Side-chain replacements in a minibinder against a MarR family regulator

The target is a MarR family transcriptional regulator from Tetrasphaera, possibly a single domain of it, with the sequence: MLFGMPVADEPLDVLLGRALRQLRHQWGAGVGEVDLAPHQARALRIVHEDGPLRLSELARRLRIVPRSATEVADALQERSLVLRSPDPSDRRATLLEMTEHGRSVATEVGRMRREQAEAFFGRLSANDRASLHRILTELLDQGE

The starting design is a 70-residue helical minibinder: DDEDEEEAEIYRKLLEFEDAFWINPDDDEIFRAFLEFVAEAYRRTDSPRIRRILLDALLDFFDFADEPFR

Computed backbone of the complex, before any changes:
Amino acid sequence: MLFGMPVADEPLDVLLGRALRQLRHQWGAGVGEVDLAPHQARALRIVHEDGPLRLSELARRLRIVPRSATEVADALQERSLVLRSPDPSDRRATLLEMTEHGRSVATEVGRMRREQAEAFFGRLSANDRASLHRILTELLDQGE
Amino acid sequence: DDEDEEEAEIYRKLLEFEDAFWINPDDDEIFRAFLEFVAEAYRRTDSPRIRRILLDALLDFFDFADEPFR
């Protein structure tokens, strides 16, 4: 029913969903060029920005079950992008931290994300982009 | 052991479905593929542990159905 409607006639929630799908698809294709699945690229970014961090925290941030987070960490470690070590404060917990190679790949993934965002939002005027940023910020502040 | 390897493979497949749902949560073909994967894996295994993991994956999906499959 909603598929096939002209964009101008769609409700805002449908339009927002379509925009998000377009961004995610484009970003997924981009990170595929460096042989990363989307969840791997997201995980690498989290470790890059907020590491060292516990494997349980990675699972929470990705909204996946702990066993799936173990599979993500295994895949990243197999490619030498992260290291795992016991948490000194709780030896039953595992810490993830970046390698130098992981830092290089995370930087490239970040550059790809910026390029995709510029391509998508750069079609808007500067004023419209600023308005969109303000409006989305207002919506997210209320959703907390 | 063989059960541990089977378990890891199931979670790796679930991650592939998580990516697909993250990109396009409203795609009925992804949903059908997910259900087919779970049903086939359930039939192929004799392991009660693996069957439990597959049932839990279905339950987690129904608990969050409005988010990943809309």

The site on the target is rich in arginine and includes the helical residues R21, R24, H25, W27, P38, H39, R42, R67, S68, E71 and V72, along with a loop bearing R63, I64 and V65. All structures and outcomes here reflect a computational view of the interface, and none is a laboratory measurement. Each candidate is built on and compared with the reference, the best design so far. Replacements are always in the binder, and the partners they touch belong to the target.

The first candidate combines F21→N, W22→E and N24→D. In the binder's first helix, F21 has no steady partner, while W22 lies against target R24, W27 and R42 and hydrogen-bonds to R24 through backbone. N24, in the following loop, rests on target R21. The candidate ranks lower, and its placement on the target is uncertain. Losing the broad tryptophan ring is a plausible cause, though the replacements are not separated.

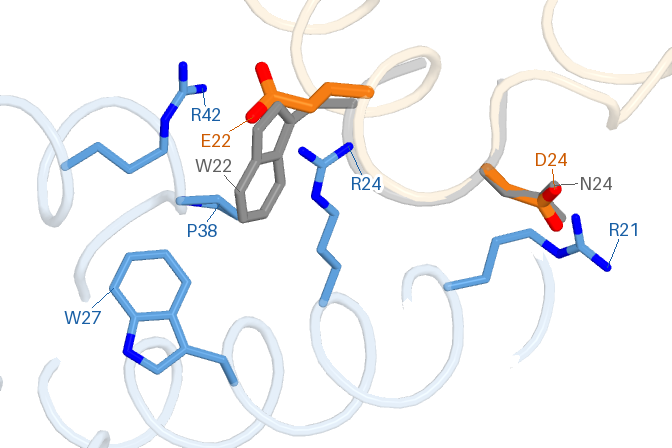
W22→E and N24→D overlaid on the reference pose near target R21, R24, W27 and R42, with old side chains gray, new ones orange and target residues blue. The close-ups each come from a single predicted structure, whose polar contacts are dashed; some don't hold up in repeat predictions, and the text doesn't count them.

Next, N24→D is made alone, at the loop position touching target R21. Predicted affinity rises, and this becomes the reference. Aspartate keeps the packing and adds a salt bridge to R21, probably because it supplies negative charge in nearly the same shape as asparagine.

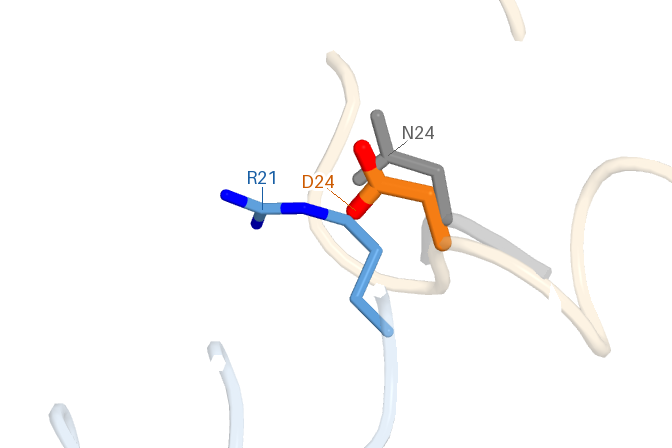
N24→D beside target R21.

L14→Y replaces a first-helix leucine that has no lasting contact with the target. The result is expected to be a weaker binder and has no reliable pose. The contacts leave this unexplained.

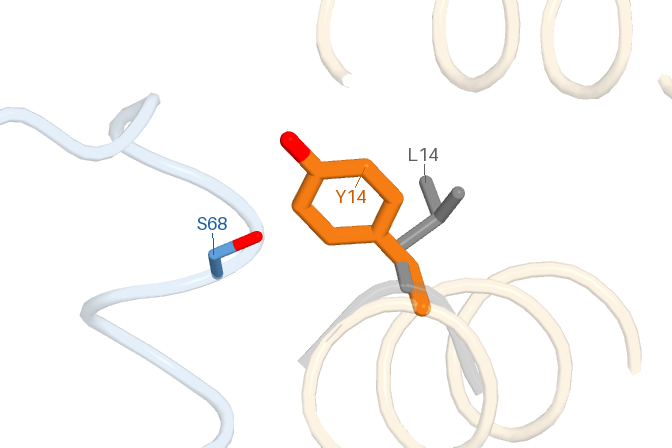
L14→Y near target S68.

Another candidate carries D19→N, F64→Y and E67→F. D19, in the first helix, packs against target P38 and H39 and hydrogen-bonds to both the backbone and side chain of H39. F64 in the third helix grazes target R63, and E67 in the final loop forms a salt bridge with it. Predicted affinity falls steeply, with no convincing pose. Target H39 lies near the start of a helix, where exposed backbone NH groups favor a carboxylate, so neutralizing D19 may be costly. The loss of E67 could also contribute.

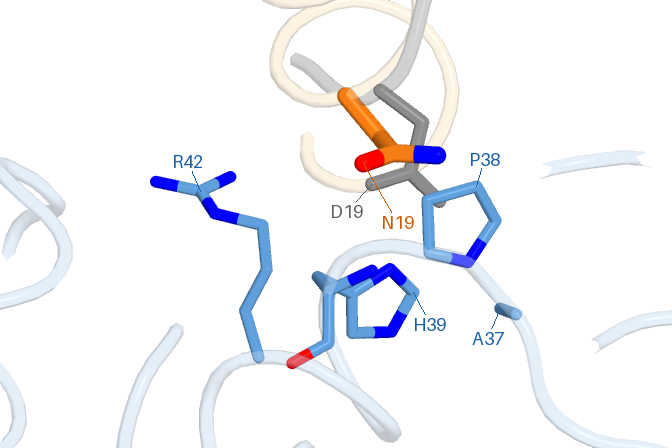
D19→N overlaid on the reference pose near target A37, P38, H39 and R42.

A8→R, R44→E, D56→E and F64→E then arrive together. A8 in the first helix brushes target R67 and E71, F64 brushes R63, and R44 and D56, in the second and third helices, have no steady partners. This candidate ranks higher and becomes the reference. R8 touches the same residues only lightly, and the glutamates make no persistent contacts. A more negative binder may suit this basic site, but no particular contact accounts for the gain.

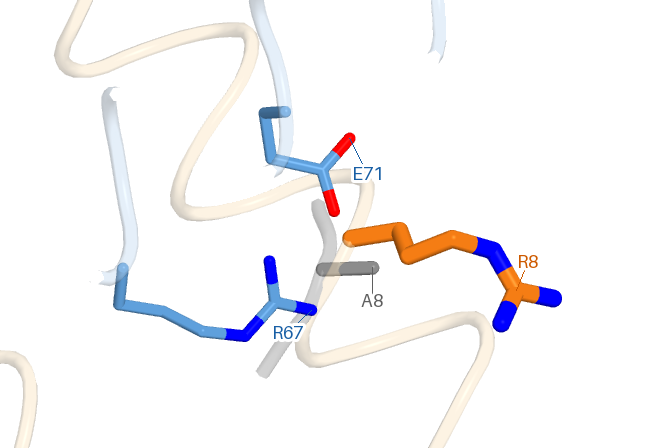
A8→R near target R67 and E71.

D24→E lengthens the side chain that forms the salt bridge with target R21. The replacement is predicted to be deleterious. Glutamate still packs against R21 but loses the bridge, suggesting that the extra methylene carries the charge out of position.

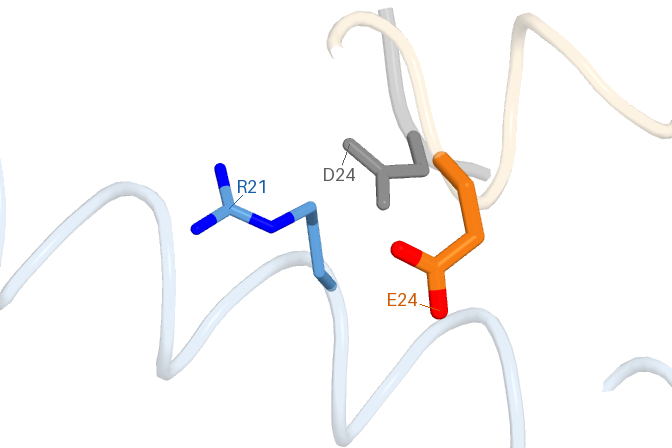
D24→E beside target R21.

The next set is R8→Y, D19→P and I23→D. R8 is marginal to the interface, D19 bonds to target H39, and I23, at the end of the first helix, lies against target R24 and H25. The candidate is expected to be a much weaker binder and cannot be placed reliably. Proline removes the carboxylate and may distort the helix, while aspartate is a poor substitute for isoleucine's nonpolar surface.

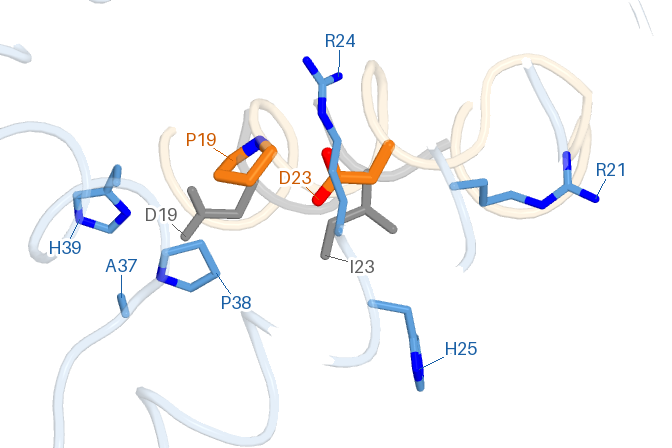
I23→D and D19→P overlaid on the reference pose near target R24, H25, P38 and H39.

L15→W, E18→A, D19→N and I23→M all fall in the first helix. L15 nestles among target H39, S68, E71 and V72, E18 touches I64, and D19 and I23 hold the contacts just described. This combination ranks far lower, without a dependable pose. Tryptophan may overfill the leucine's space, and D19 again loses its charge.

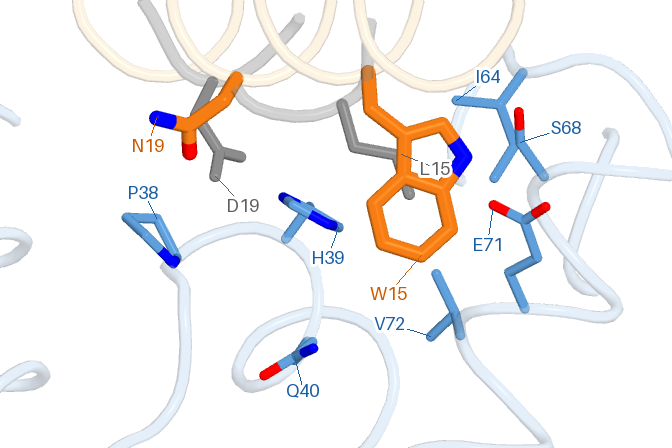
L15→W and D19→N near target P38, H39, S68, E71 and V72.

I23→L exchanges the residue against target R24 and H25 for its isomer. Predicted affinity falls. Leucine keeps both partners, and binder D24 even gains a hydrogen bond to target H25, so the contacts offer no explanation. Isoleucine's branching may simply fit better.

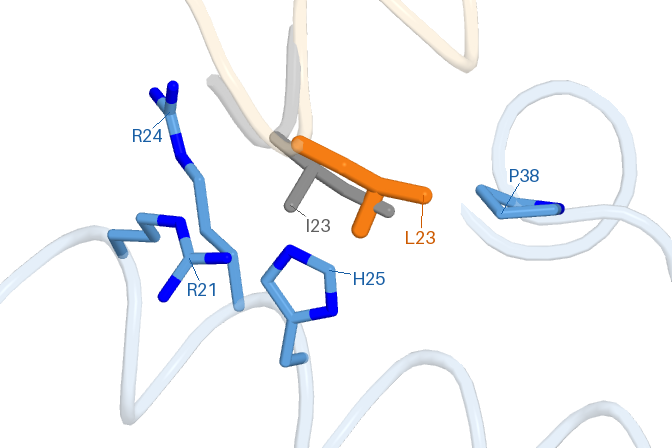
I23→L near target R21, R24, H25 and P38.

D19→W, I23→Y and D28→F put aromatic rings in place of the partner of target H39, the residue against R24 and H25, and a second-helix aspartate with no steady contact. The set is predicted to be strongly deleterious, and the pose becomes uncertain. Crowding and the loss of D19's hydrogen bonds are likely contributors.

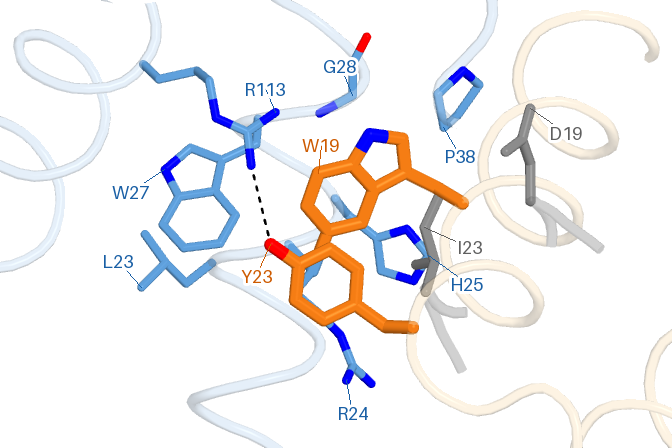
D19→W and I23→Y near target R24, H25, W27 and P38.

In E18→M, F31→Y and L58→A, only E18 starts with a steady partner, target I64; F31 and L58 lie in the second and third helices. The combination is predicted to be neutral, so the reference stands. Methionine touches target H39 as well as I64, for no evident net benefit, and the other replacements make no lasting contact.

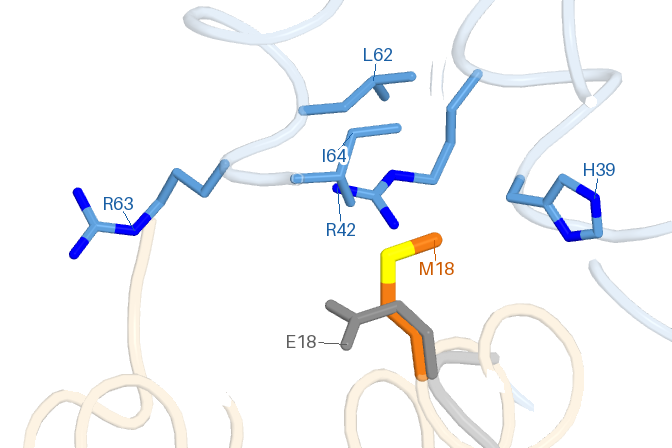
E18→M near target H39 and I64.

L15→A, D19→Y, W22→Q and I23→K alter the first-helix face that runs from target V72 past H39 to R24 and H25. Predicted affinity falls sharply, and no trustworthy pose emerges. Nonpolar packing and hydrogen bonds are probably lost together, while lysine brings positive charge toward target R24.

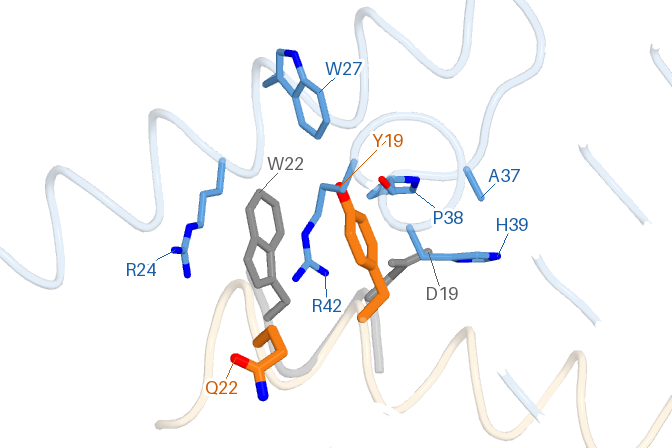
W22→Q and D19→Y overlaid on the reference pose near target R24, W27, P38, H39 and R42.

L14→Y returns with F21→L and L58→A, all at positions lacking steady target contacts. The candidate is expected to be a stronger binder and becomes the reference. Y14 packs against target S68, while L21 and A58 stay out of contact. Binder E7 gains packing on target R67 and binder D60 on V65, whereas E18 leaves target I64. Since L14→Y alone ranked lower in an earlier background, its value seems to depend on context; the smaller companions may let the helices settle around the ring.

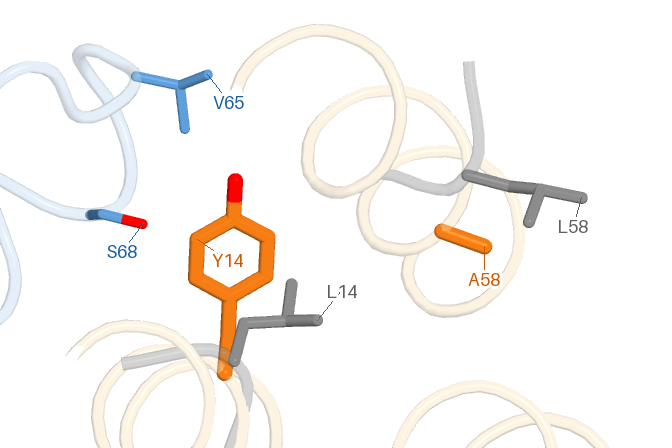
L14→Y and L58→A, with target V65 and S68.

L15→F, I23→V and D24→E change the residues against target H39 and V72, against R24 and H25, and against R21, respectively. The candidate ranks much lower and lacks a reliable pose. D24→E was already unfavorable alone, and a bulkier residue at 15 or a smaller one at 23 may compound the loss.

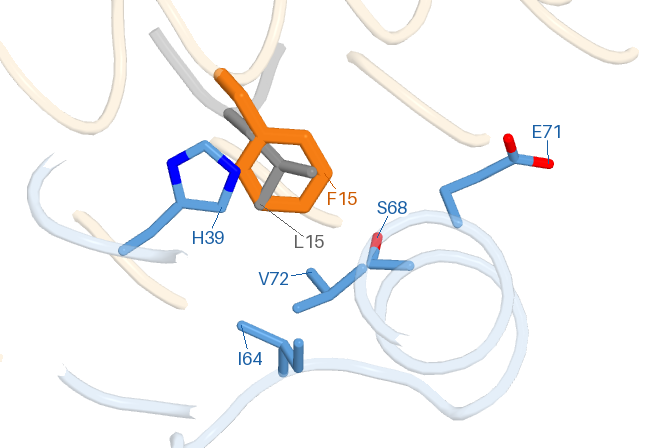
L15→F near target H39, I64, S68, E71 and V72.

Y14→S, L15→N and W22→D replace the ring on target S68, the leucine between H39 and V72, and the ring against R24, W27 and R42. A large fall in predicted affinity follows, with the binder's position unresolved. Small polar side chains presumably cannot cover the same surface.

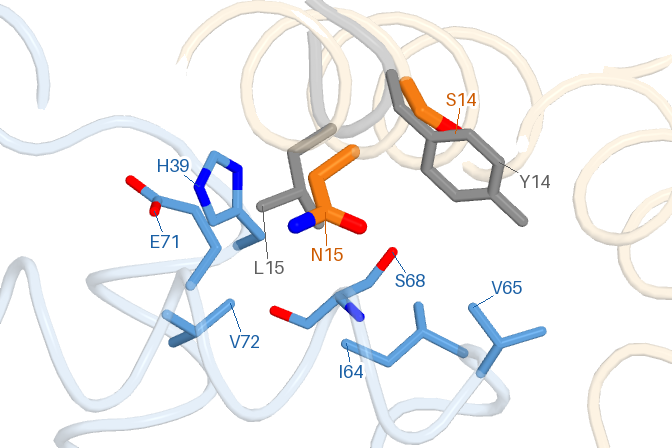
L15→N and Y14→S overlaid on the reference pose near target H39, V65, S68 and V72.

E18→M is now paired with D60→Q and E67→R. In the current reference, E18 and E67 have no steady partners, and D60 in the third helix rests on target V65. The candidate ranks higher and becomes the reference. Q60 packs against target I64 and V65 and hydrogen-bonds to the backbone of R63, something glutamine's amide can do as a donor. M18 only grazes that loop, and binder R67 sits near the like charge of target R63. Binder Y14 and L15 gain packing on I64, and Y14 bonds to the backbone of V65, while E7 loses its packing on target R67 and R8 loses a salt bridge to target E78. Closer engagement of the loop plausibly explains the gain, though no replacement is isolated.

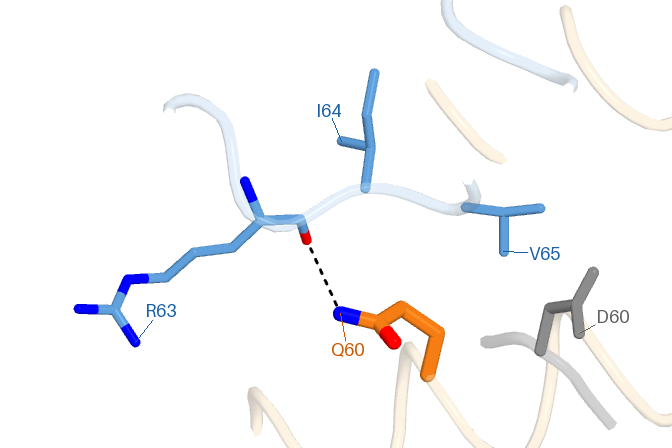
D60→Q beside target R63, I64 and V65.

This last candidate is the best overall, ranking far above the start with a confidently predicted interface. It carries N24→D, A8→R, R44→E, D56→E, F64→E, L14→Y, F21→L, L58→A, E18→M, D60→Q and E67→R, giving the sequence: DDEDEEEREIYRKYLEFMDALWIDPDDDEIFRAFLEFVAEAYRETDSPRIRRILLEAALQFFDEADRPFR

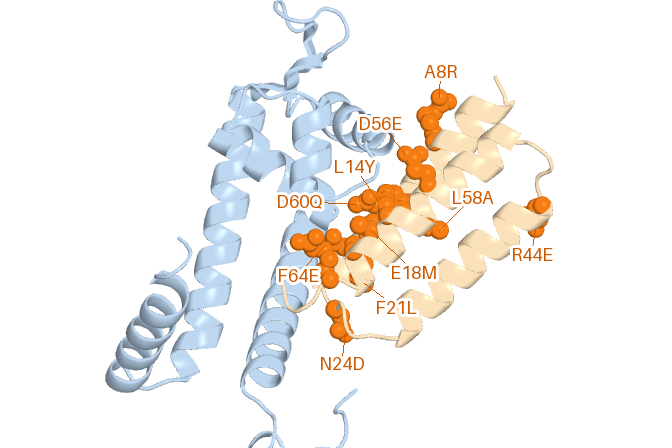
The final complex, with the target pale blue, the binder pale orange and side chains that differ from the start as orange spheres.

The predictions favor a binder whose first helix carries the interface: a medium aliphatic residue at 15 between target H39 and V72, aspartate at 19 bonding to H39, a broad aromatic ring at 22 against R24, W27 and R42, and isoleucine at 23 against R24 and H25. Position 24 is best served by aspartate, which pairs with target R21. Binder E7 and R12 provide salt bridges to target R67 and E71, and Y11 adds packing. In the final background, tyrosine at 14 and glutamine at 60 suit the target's R63–V65 loop by combining packing with hydrogen bonds to its backbone.

The clearest replacements to avoid are glutamate at 24 and leucine at 23, each predicted to be deleterious alone, and tyrosine at 14 without a supporting background. Every candidate that alters L15, D19 or W22 also ranks lower, although always with other replacements present, so the predictions favor preserving these residues without establishing the share of each.